# Interface mutations in a minibinder designed against CheW

## The starting design and its binding face

The starting design is an 84-residue minibinder, modelled with its third helix lying against the chemotaxis protein CheW from Haloarculaceae. All structures and binding outcomes here are computed rather than measured.

Target sequence: MTAAVAGDALPEQVLEFTLGAERYCVGLDDVEEIVTADSVTPLPNTAPAVAGVMDLRGSTTTIIDPSVVLEVPDTHQYQQVVVFDGEDRLGWLVDSVERVSGFRDAAVDTVPDSPYLNGVISDDGQFTIWLDPAAVTSAVDAA

Starting binder sequence: PSEREAVFERANRILRELADGGYRLAPAPDEDAEELEEEGYLALTLTDPDGNEAEIDYLEFEDTDAMIEFKLARAIKKIRRARQ

Predicted structure:
Amino acid sequence: MTAAVAGDALPEQVLEFTLGAERYCVGLDDVEEIVTADSVTPLPNTAPAVAGVMDLRGSTTTIIDPSVVLEVPDTHQYQQVVVFDGEDRLGWLVDSVERVSGFRDAAVDTVPDSPYLNGVISDDGQFTIWLDPAAVTSAVDAA
Amino acid sequence: PSEREAVFERANRILRELADGGYRLAPAPDEDAEELEEEGYLALTLTDPDGNEAEIDYLEFEDTDAMIEFKLARAIKKIRRARQ
């Protein structure tokens, strides 16, 4: 049995991606698919973080711009949408999907008062911000 | 090398980084394989040392290494879950 959620263990694998100059990740098991960001239809009168919708194989997927929730500076050239597993068909615009990583001896620092982060992973002198997708998504819906 | 061969070689390189030896890639049996390749897709099957197989989401010739890596990681996970 794998360890409990975030505060107790790293996922075995993460998907790394960029927003702006920063490196982020989510647990690989959270991701359903990755598609090219080229068919997002904007919707009027939605929260600022809602970029629009995509039709993926007959299913409508709501597309979120997580950089709005995370307040990442707005110089993005979104290359992919990361679609999350679950009944709420949601995808995130990301600048670039970089790699699948398994951390061997990474340190994880929890960050108090940071509702979107499970932690910051330090590995080999590099830092990756480990996000909680549900928390980020809830911030869109609450806004 | 052809685009097909280049994507296949990239996929093999990435597979070696994701998993220890013993996993193999081969063309998937697909009656539409020639049409898929004309459209820029390559269908592959992943096999572990015990002979368990999983199909890989179609690779696109223009997939980035990260997208290929994701598709391979997903196939490895399918095989590991089937073992249990």
């Amino acid at each position: 049995m794998t360890a409990a959620v975030a505060g107790d263990a790293l996922p075995e694998q993460v998907l790394e991606f960029t927003l702006g100059a920063e490196r982020y990740c989510v647990g690989l098991d959270d991701v359903e698919e990755i598609v090219t960001a080229d068919s997002v239809t904007p919707l009027p009168n939605t929260a600022p973080a809602v970029a629009g919708v995509m039709d993926l194989r007959g299913s409508t997927t709501t597309i979120i711009d997580p950089s709005v929730v995370l307040e990442v500076p707005d110089t993005h050239q979104y290359q992919q949408v990361v679609v999350f597993d679950g009944e709420d068909r949601l995808g995130w615009l990301v600048d670039s999907v970089e790699r699948v990583s398994g951390f061997r001896d990474a340190a994880v620092d929890t960050v108090p008062d940071s509702p979107y982060l499970n932690g910051v992973i330090s590995d080999d002198g590099q830092f990756t911000i480990w996000l909680d997708p549900a928390a980020v998504t809830s911030a869109v819906d609450a806004a | 090398p052809s685009e097909r061969e280049a994507v296949f070689e990239r996929a093999n390189r990435i597979l070696r980084e994701l998993a220890d030896g013993g996993y193999r890639l081969a063309p998937a049996p697909d009656e539409d394989a020639e049409e898929l390749e004309e459209e820029g897709y390559l269908a592959l099957t992943l096999t572990d040392p015990d002979g368990n197989e999983a199909e890989i989401d179609y690779l696109e010739f223009e997939d980035t290494d990260a997208m290929i890596e994701f598709k391979l990681a997903r196939a490895i996970k399918k095989i590991r879950r089937a073992r249990q």

Near the beginning of helix 3, binder A66 rests against target V97 and E98, and binder M67 against target Q80. Binder E69 and A73 both touch target V100, with the glutamate also hydrogen bonding to its backbone. Binder F70 lies among target L28, V31, E33 and I34. Further along, binder R74 forms a salt bridge with target E32 and a hydrogen bond to its backbone, while binder K77 and R81 form salt bridges with target D29.

Each trial mutates the running best, the most favorably predicted binder up to that point, and is compared with it.

## The middle of helix 3 and the surrounding scaffold

Trial 1 introduces A73→G with R74→D, which together are predicted to worsen binding greatly. The variant cannot be placed reliably on the target, so its contacts are unknown. Glycine removes the methyl group next to target V100 and tends to loosen helices, while aspartate puts a negative charge where arginine pairs with target E32. Either could contribute, and neither is kept.

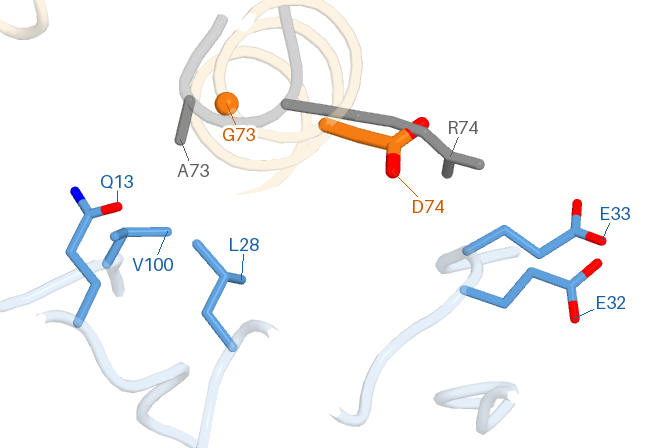
Binder A73→G and R74→D with target Q13, L28, E32, E33 and V100; old side chains are gray, new ones orange and target residues blue. Only one of the repeated predictions is pictured each time, with dashes for its possible hydrogen bonds; the discussion ignores those that don't recur across predictions.

Carrying R24→Y and A66→G in trial 2, the binder is severely impaired in predicted binding, and no dependable complex emerges. In the starting design, binder R24 sits on strand 1 without a lasting target contact, whereas binder A66 touches target V97 and E98. This makes the glycine the likelier cause, although the trial does not separate the two.

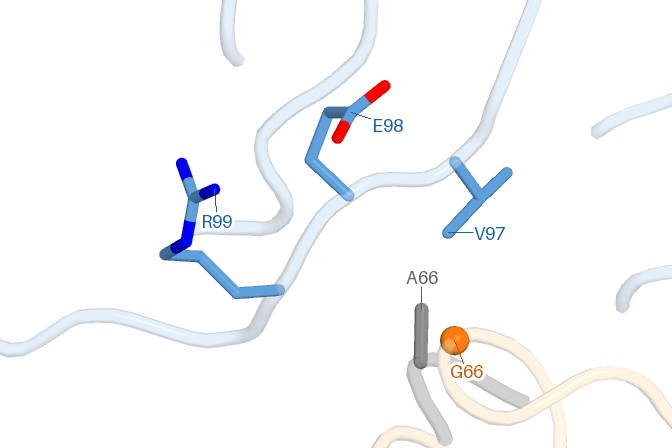
Binder A66→G beside target V97, E98 and R99.

Incorporating F70→N and K77→Y in trial 3 is expected to reduce affinity sharply. The binding arrangement is again uncertain. The pair removes both the aromatic ring near target L28, V31 and I34 and a positive charge facing target D29, so lost nonpolar contact and lost attraction are both plausible causes. The starting design remains the running best.

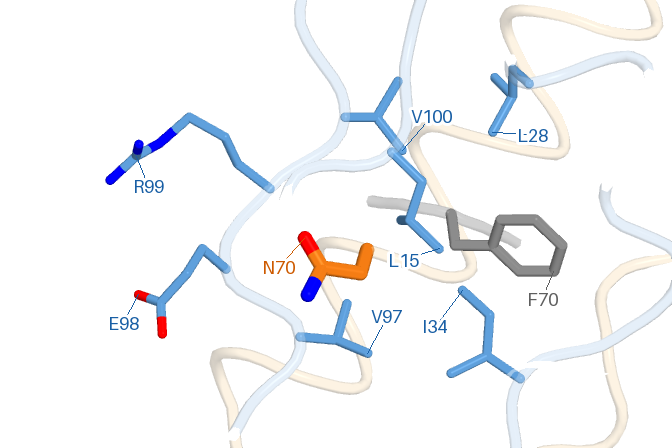
Binder F70→N with target L15, L28, I34 and V97 through V100.

In trial 4, the binder bearing A6→R and Y58→P is predicted to engage the target more tightly than the running best does. Binder position 6 is in helix 1 and position 58 in a loop, and neither touches the target consistently before or after mutation. The contacts therefore do not explain the gain. Both mutations are carried forward.

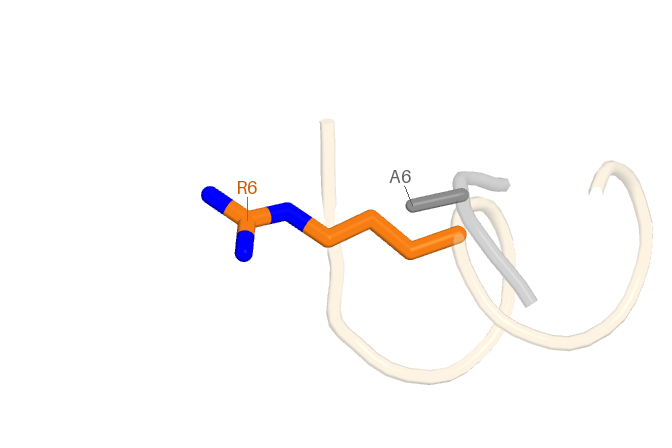
Binder A6→R, with no target residue near enough to be drawn.

Trial 5 pairs F70→N with R74→N, and predicted binding moves steeply downward. The binder adopts a different orientation. Its N70 leaves target L28 and V31, touches target I34 and V35, and hydrogen bonds to target T36 and Q80. Binder N74 rests on target E33 and bonds to the backbone of target I34 instead of E32. The new polar contacts apparently cannot replace the original fit.

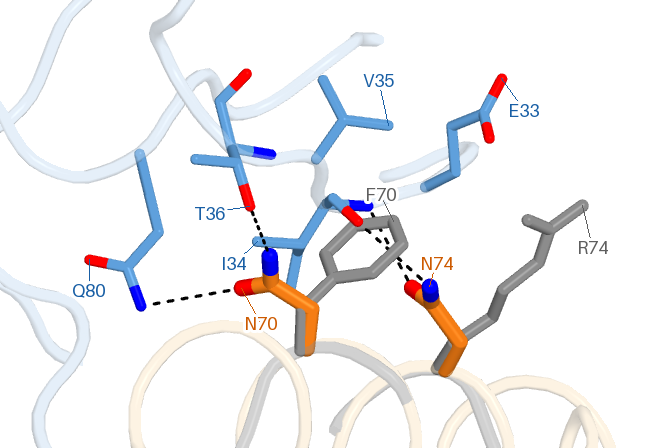
Binder F70→N and R74→N with target E33 through T36 and Q80, the old binder superimposed on the new pose.

## The contacts around target D29 and V100

For trial 6, the model suggests that K77→Q leaves affinity higher than before. The binder's lysine lies against target D29 in a salt bridge, which glutamine replaces with a hydrogen bond. A shorter, neutral amide may suit this spot, since exposed salt bridges often gain little over leaving both charges in water. The mutation joins A6→R and Y58→P in the running best.

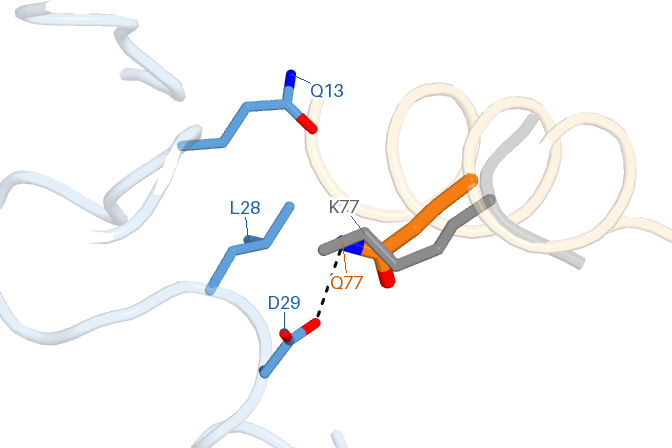
Binder K77→Q near target Q13, L28 and D29.

Trial 7 combines R74→I and Q77→E, which are computed to weaken binding substantially. No trustworthy placement results. The isoleucine side chain cannot donate hydrogen bonds to the backbone of target V31 and E32 as arginine can. Glutamate, although shaped much like glutamine, would bring a negative charge toward target D29. Both are plausible liabilities, and the pair is discarded.

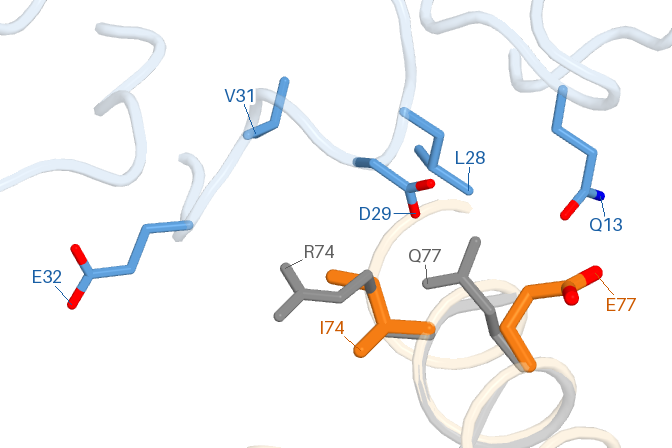
Binder R74→I and Q77→E with target L28, D29, V31 and E32, the variant overlaid on the earlier design's pose.

With E69→S in trial 8, the binder falls far below the running best in modelled binding. Serine keeps a hydrogen bond to the backbone of target V100 but loses the glutamate's packing against target R99 and V100. Elsewhere, binder M67 leaves target V35, while binder L18 and Q77 gain contact with target V100 and L28, respectively. The hydrogen bond alone seems insufficient. Glutamate's reach, and perhaps its charge near target R99, probably matter too.

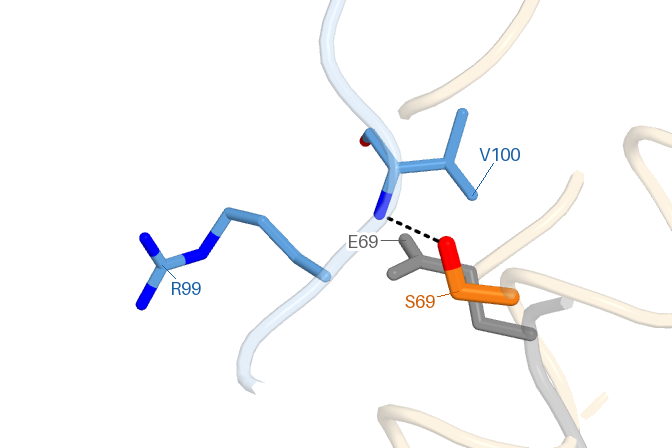
Binder E69→S alongside target R99 and V100.

Introducing A73→M in trial 9 is predicted to reduce affinity. Methionine retains the alanine's contact with target V100 and extends to target Q13 and L28, but the hydrogen bond between binder Q77 and target D29 disappears. The added bulk may disturb the seating of the next helical turn, so the running best keeps its alanine.

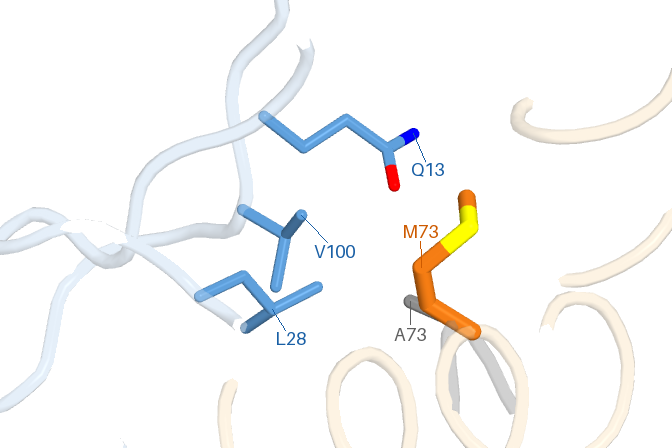
Binder A73→M among target Q13, L28 and V100.

## The target surface from L28 to V35 and its margins

The trial 10 binder, bearing F70→W and R74→V, is expected to hold the target far less tightly than the running best does. Its position on the target is unresolved. Tryptophan may be too large for the space beside target L28, V31 and I34. Valine, for its part, favors helices less than arginine and has no side-chain donor for the target backbone.

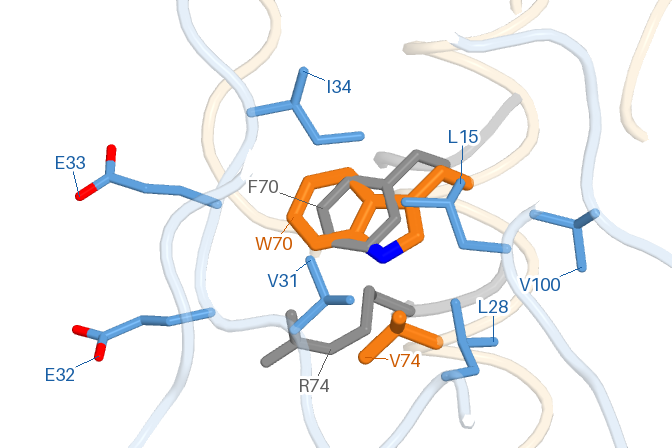
Binder F70→W and R74→V with target L15, L28, V31 through I34 and V100.

Trial 11 applies M67→N and F70→K, and computed binding drops sharply. Binder N67 gives up target V35 and bonds to the backbone of target I34. Binder K70 still touches target L28 and V31 and bonds to the backbone of target E32, but loses target E33 and I34. The whole binder shifts, gaining contacts that include a salt bridge from its E60 to target R57, while its R74 and Q77 lose their hydrogen bonds to target E32 and D29. Polar groups may be poorly accommodated on this partly nonpolar surface.

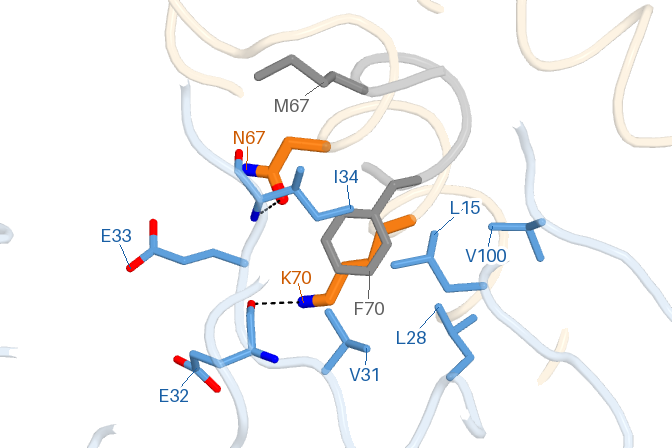
Binder M67→N and F70→K with target L15, L28, V31 through I34 and V100.

In trial 12, the model indicates that L18→Y with R74→K raises affinity. On helix 1, binder L18 has no persistent target contact, whereas tyrosine reaches target V100 and hydrogen bonds to target Q13. At binder position 74, the hydrogen bonds move from the backbone of target V31 and E32 to that of target L28 and V31, and the lysine also leans on that leucine. Either change could account for the gain, and both are carried forward.

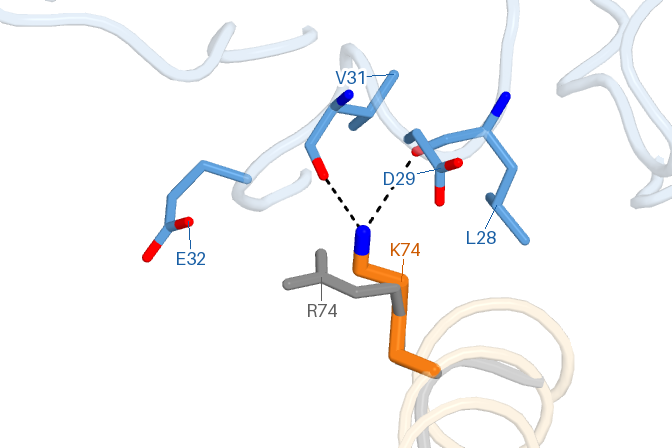
Binder R74→K beside target L28, D29, V31 and E32.

Trial 13 brings in F70→Y and R80→Q, which are predicted to worsen binding. Tyrosine keeps most of the phenylalanine's neighbors, adds target V100 and hydrogen bonds to the backbone of target E32, but binder M67 loses target V35. Binder position 80 makes no sustained contact in either form. Accommodating the hydroxyl may cost more than its bond returns, though an indirect effect of R80→Q cannot be excluded.

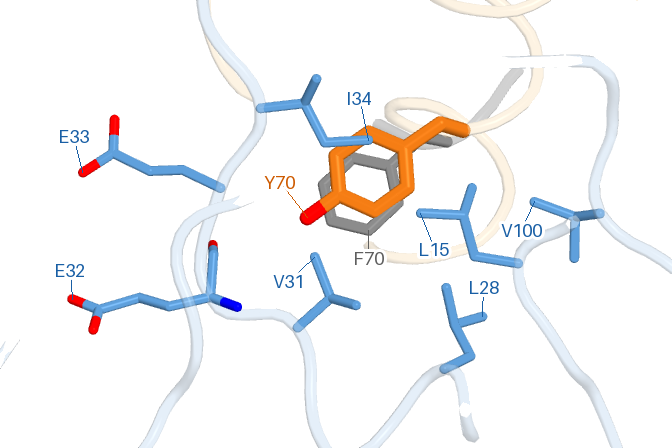
Binder F70→Y among target L15, L28, V31 through I34 and V100.

Carrying F70→W and A73→G in trial 14, the binder is much weaker than the running best in predicted binding, and has no well-defined docking position. Trimming the residue one helical turn away evidently does not make the larger ring acceptable in this combination. Glycine may add its own cost by loosening the helix and reducing contact with target V100.

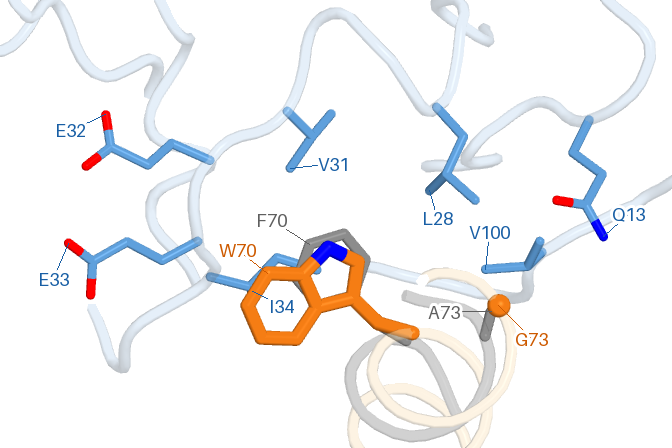
Binder F70→W and A73→G with target Q13, L28, V31 through I34 and V100.

## Along the length of helix 3

Incorporating K74→R and Q77→R in trial 15 is expected to lower affinity. The restored arginine at binder position 74 only grazes target V31 and E32, without the lysine's hydrogen bonds to the target backbone. Binder R77 stays against target L28 and exchanges the hydrogen bond to target D29 for a salt bridge. That charge pair apparently does not offset the lost bonds, and may itself be less suitable than the amide.

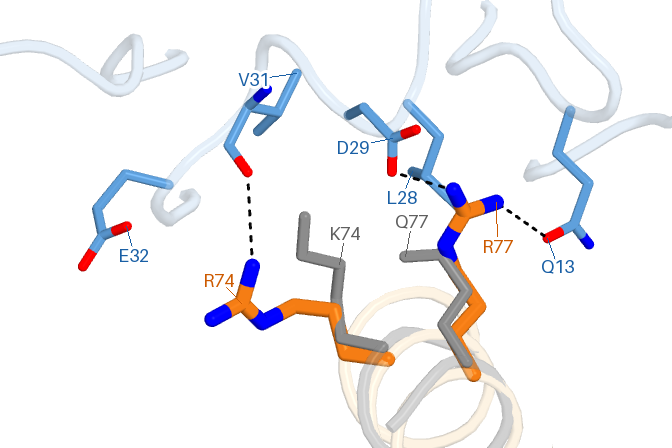
Binder K74→R and Q77→R near target Q13, L28, D29, V31 and E32.

Bearing F70→L and R80→H, the trial 16 binder is modelled as engaging the target far less tightly than the running best. No reliable structure of the complex is obtained. Because binder R80 has no regular partner on the target, suspicion falls on the leucine, which is nonpolar but may not cover the surface that the flat ring spans from target L28 to I34.

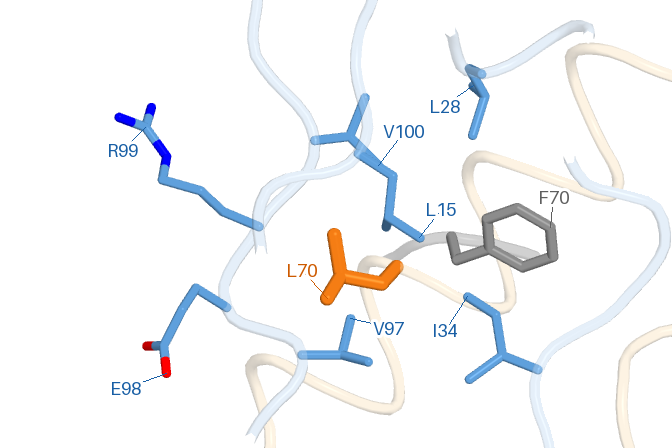
Binder F70→L with target L15, L28, I34 and V97 through V100.

Trial 17 joins E69→V to Q77→V, and predicted binding falls steeply. The new contacts cannot be established. In the running best, binder E69 touches target R99 and bonds to the backbone of target V100, while binder Q77 touches target L28 and bonds to target D29. Two short, branched, nonpolar side chains are unlikely to reproduce these interactions and may also destabilize the helix.

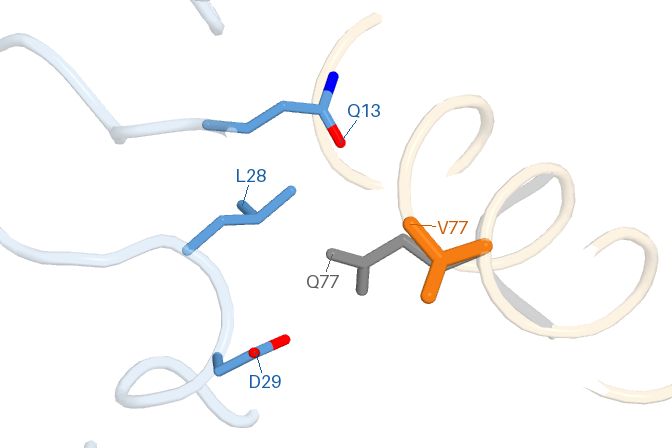
Binder Q77→V with target Q13, L28 and D29, the variant overlaid on the earlier design's pose.

For trial 18, the model suggests that A66→N with R81→N leaves affinity much lower than before. Binder N66 gains hydrogen bonds to the backbone of target V97 and E98 but no longer nestles against the valine. Binder N81 scarcely reaches target D29, so the salt bridge there is lost. Either loss might outweigh the new bonds, and neither mutation is retained.

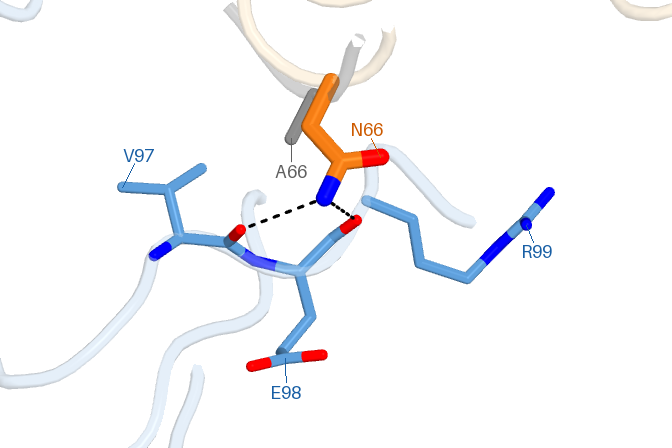
Binder A66→N beside target V97, E98 and R99.

## The interface as a whole

The best design overall comes from trial 12 and carries A6→R, L18→Y, Y58→P, R74→K and K77→Q. It is predicted to bind far better than the starting design, and its interface is modelled with confidence.

Final binder sequence: PSERERVFERANRILREYADGGYRLAPAPDEDAEELEEEGYLALTLTDPDGNEAEIDPLEFEDTDAMIEFKLAKAIQKIRRARQ

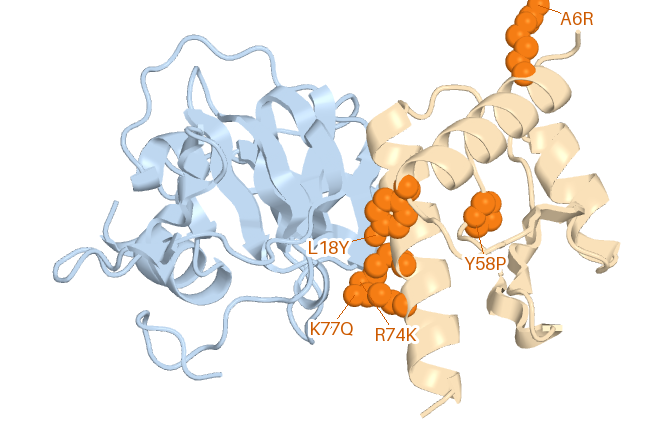
The final complex, with the target in pale blue, the binder in pale orange and side chains that differ from the start as orange spheres.

The predictions favor a helix centered on phenylalanine at binder position 70, lying against target L28 and V31 through I34. Every variant that replaces it fares worse, although each also carries a second mutation. Around this ring, they favor alanine at binder positions 66 and 73, facing the target strand from V97 to V100, and methionine at 67, against target I34, V35 and Q80. Single mutations directly support alanine over methionine at binder position 73, glutamate over serine at 69, and glutamine over lysine at 77.

The favored polar contacts involve the target's backbone as well as its charges. Binder E69 bonds to the backbone of target V100, and binder K74 to that of target L28 and V31. Target D29 takes a neutral hydrogen bond from binder Q77 and a salt bridge from binder R81. Binder Y18 extends the interface to target Q13 and V100, though its benefit is not separated from that of K74.

The predictions disfavor variants that put glycine, valine or isoleucine on the contacting face of helix 3, introduce acidic side chains opposite target D29 and E32, or trade close nonpolar fit for additional hydrogen bonds.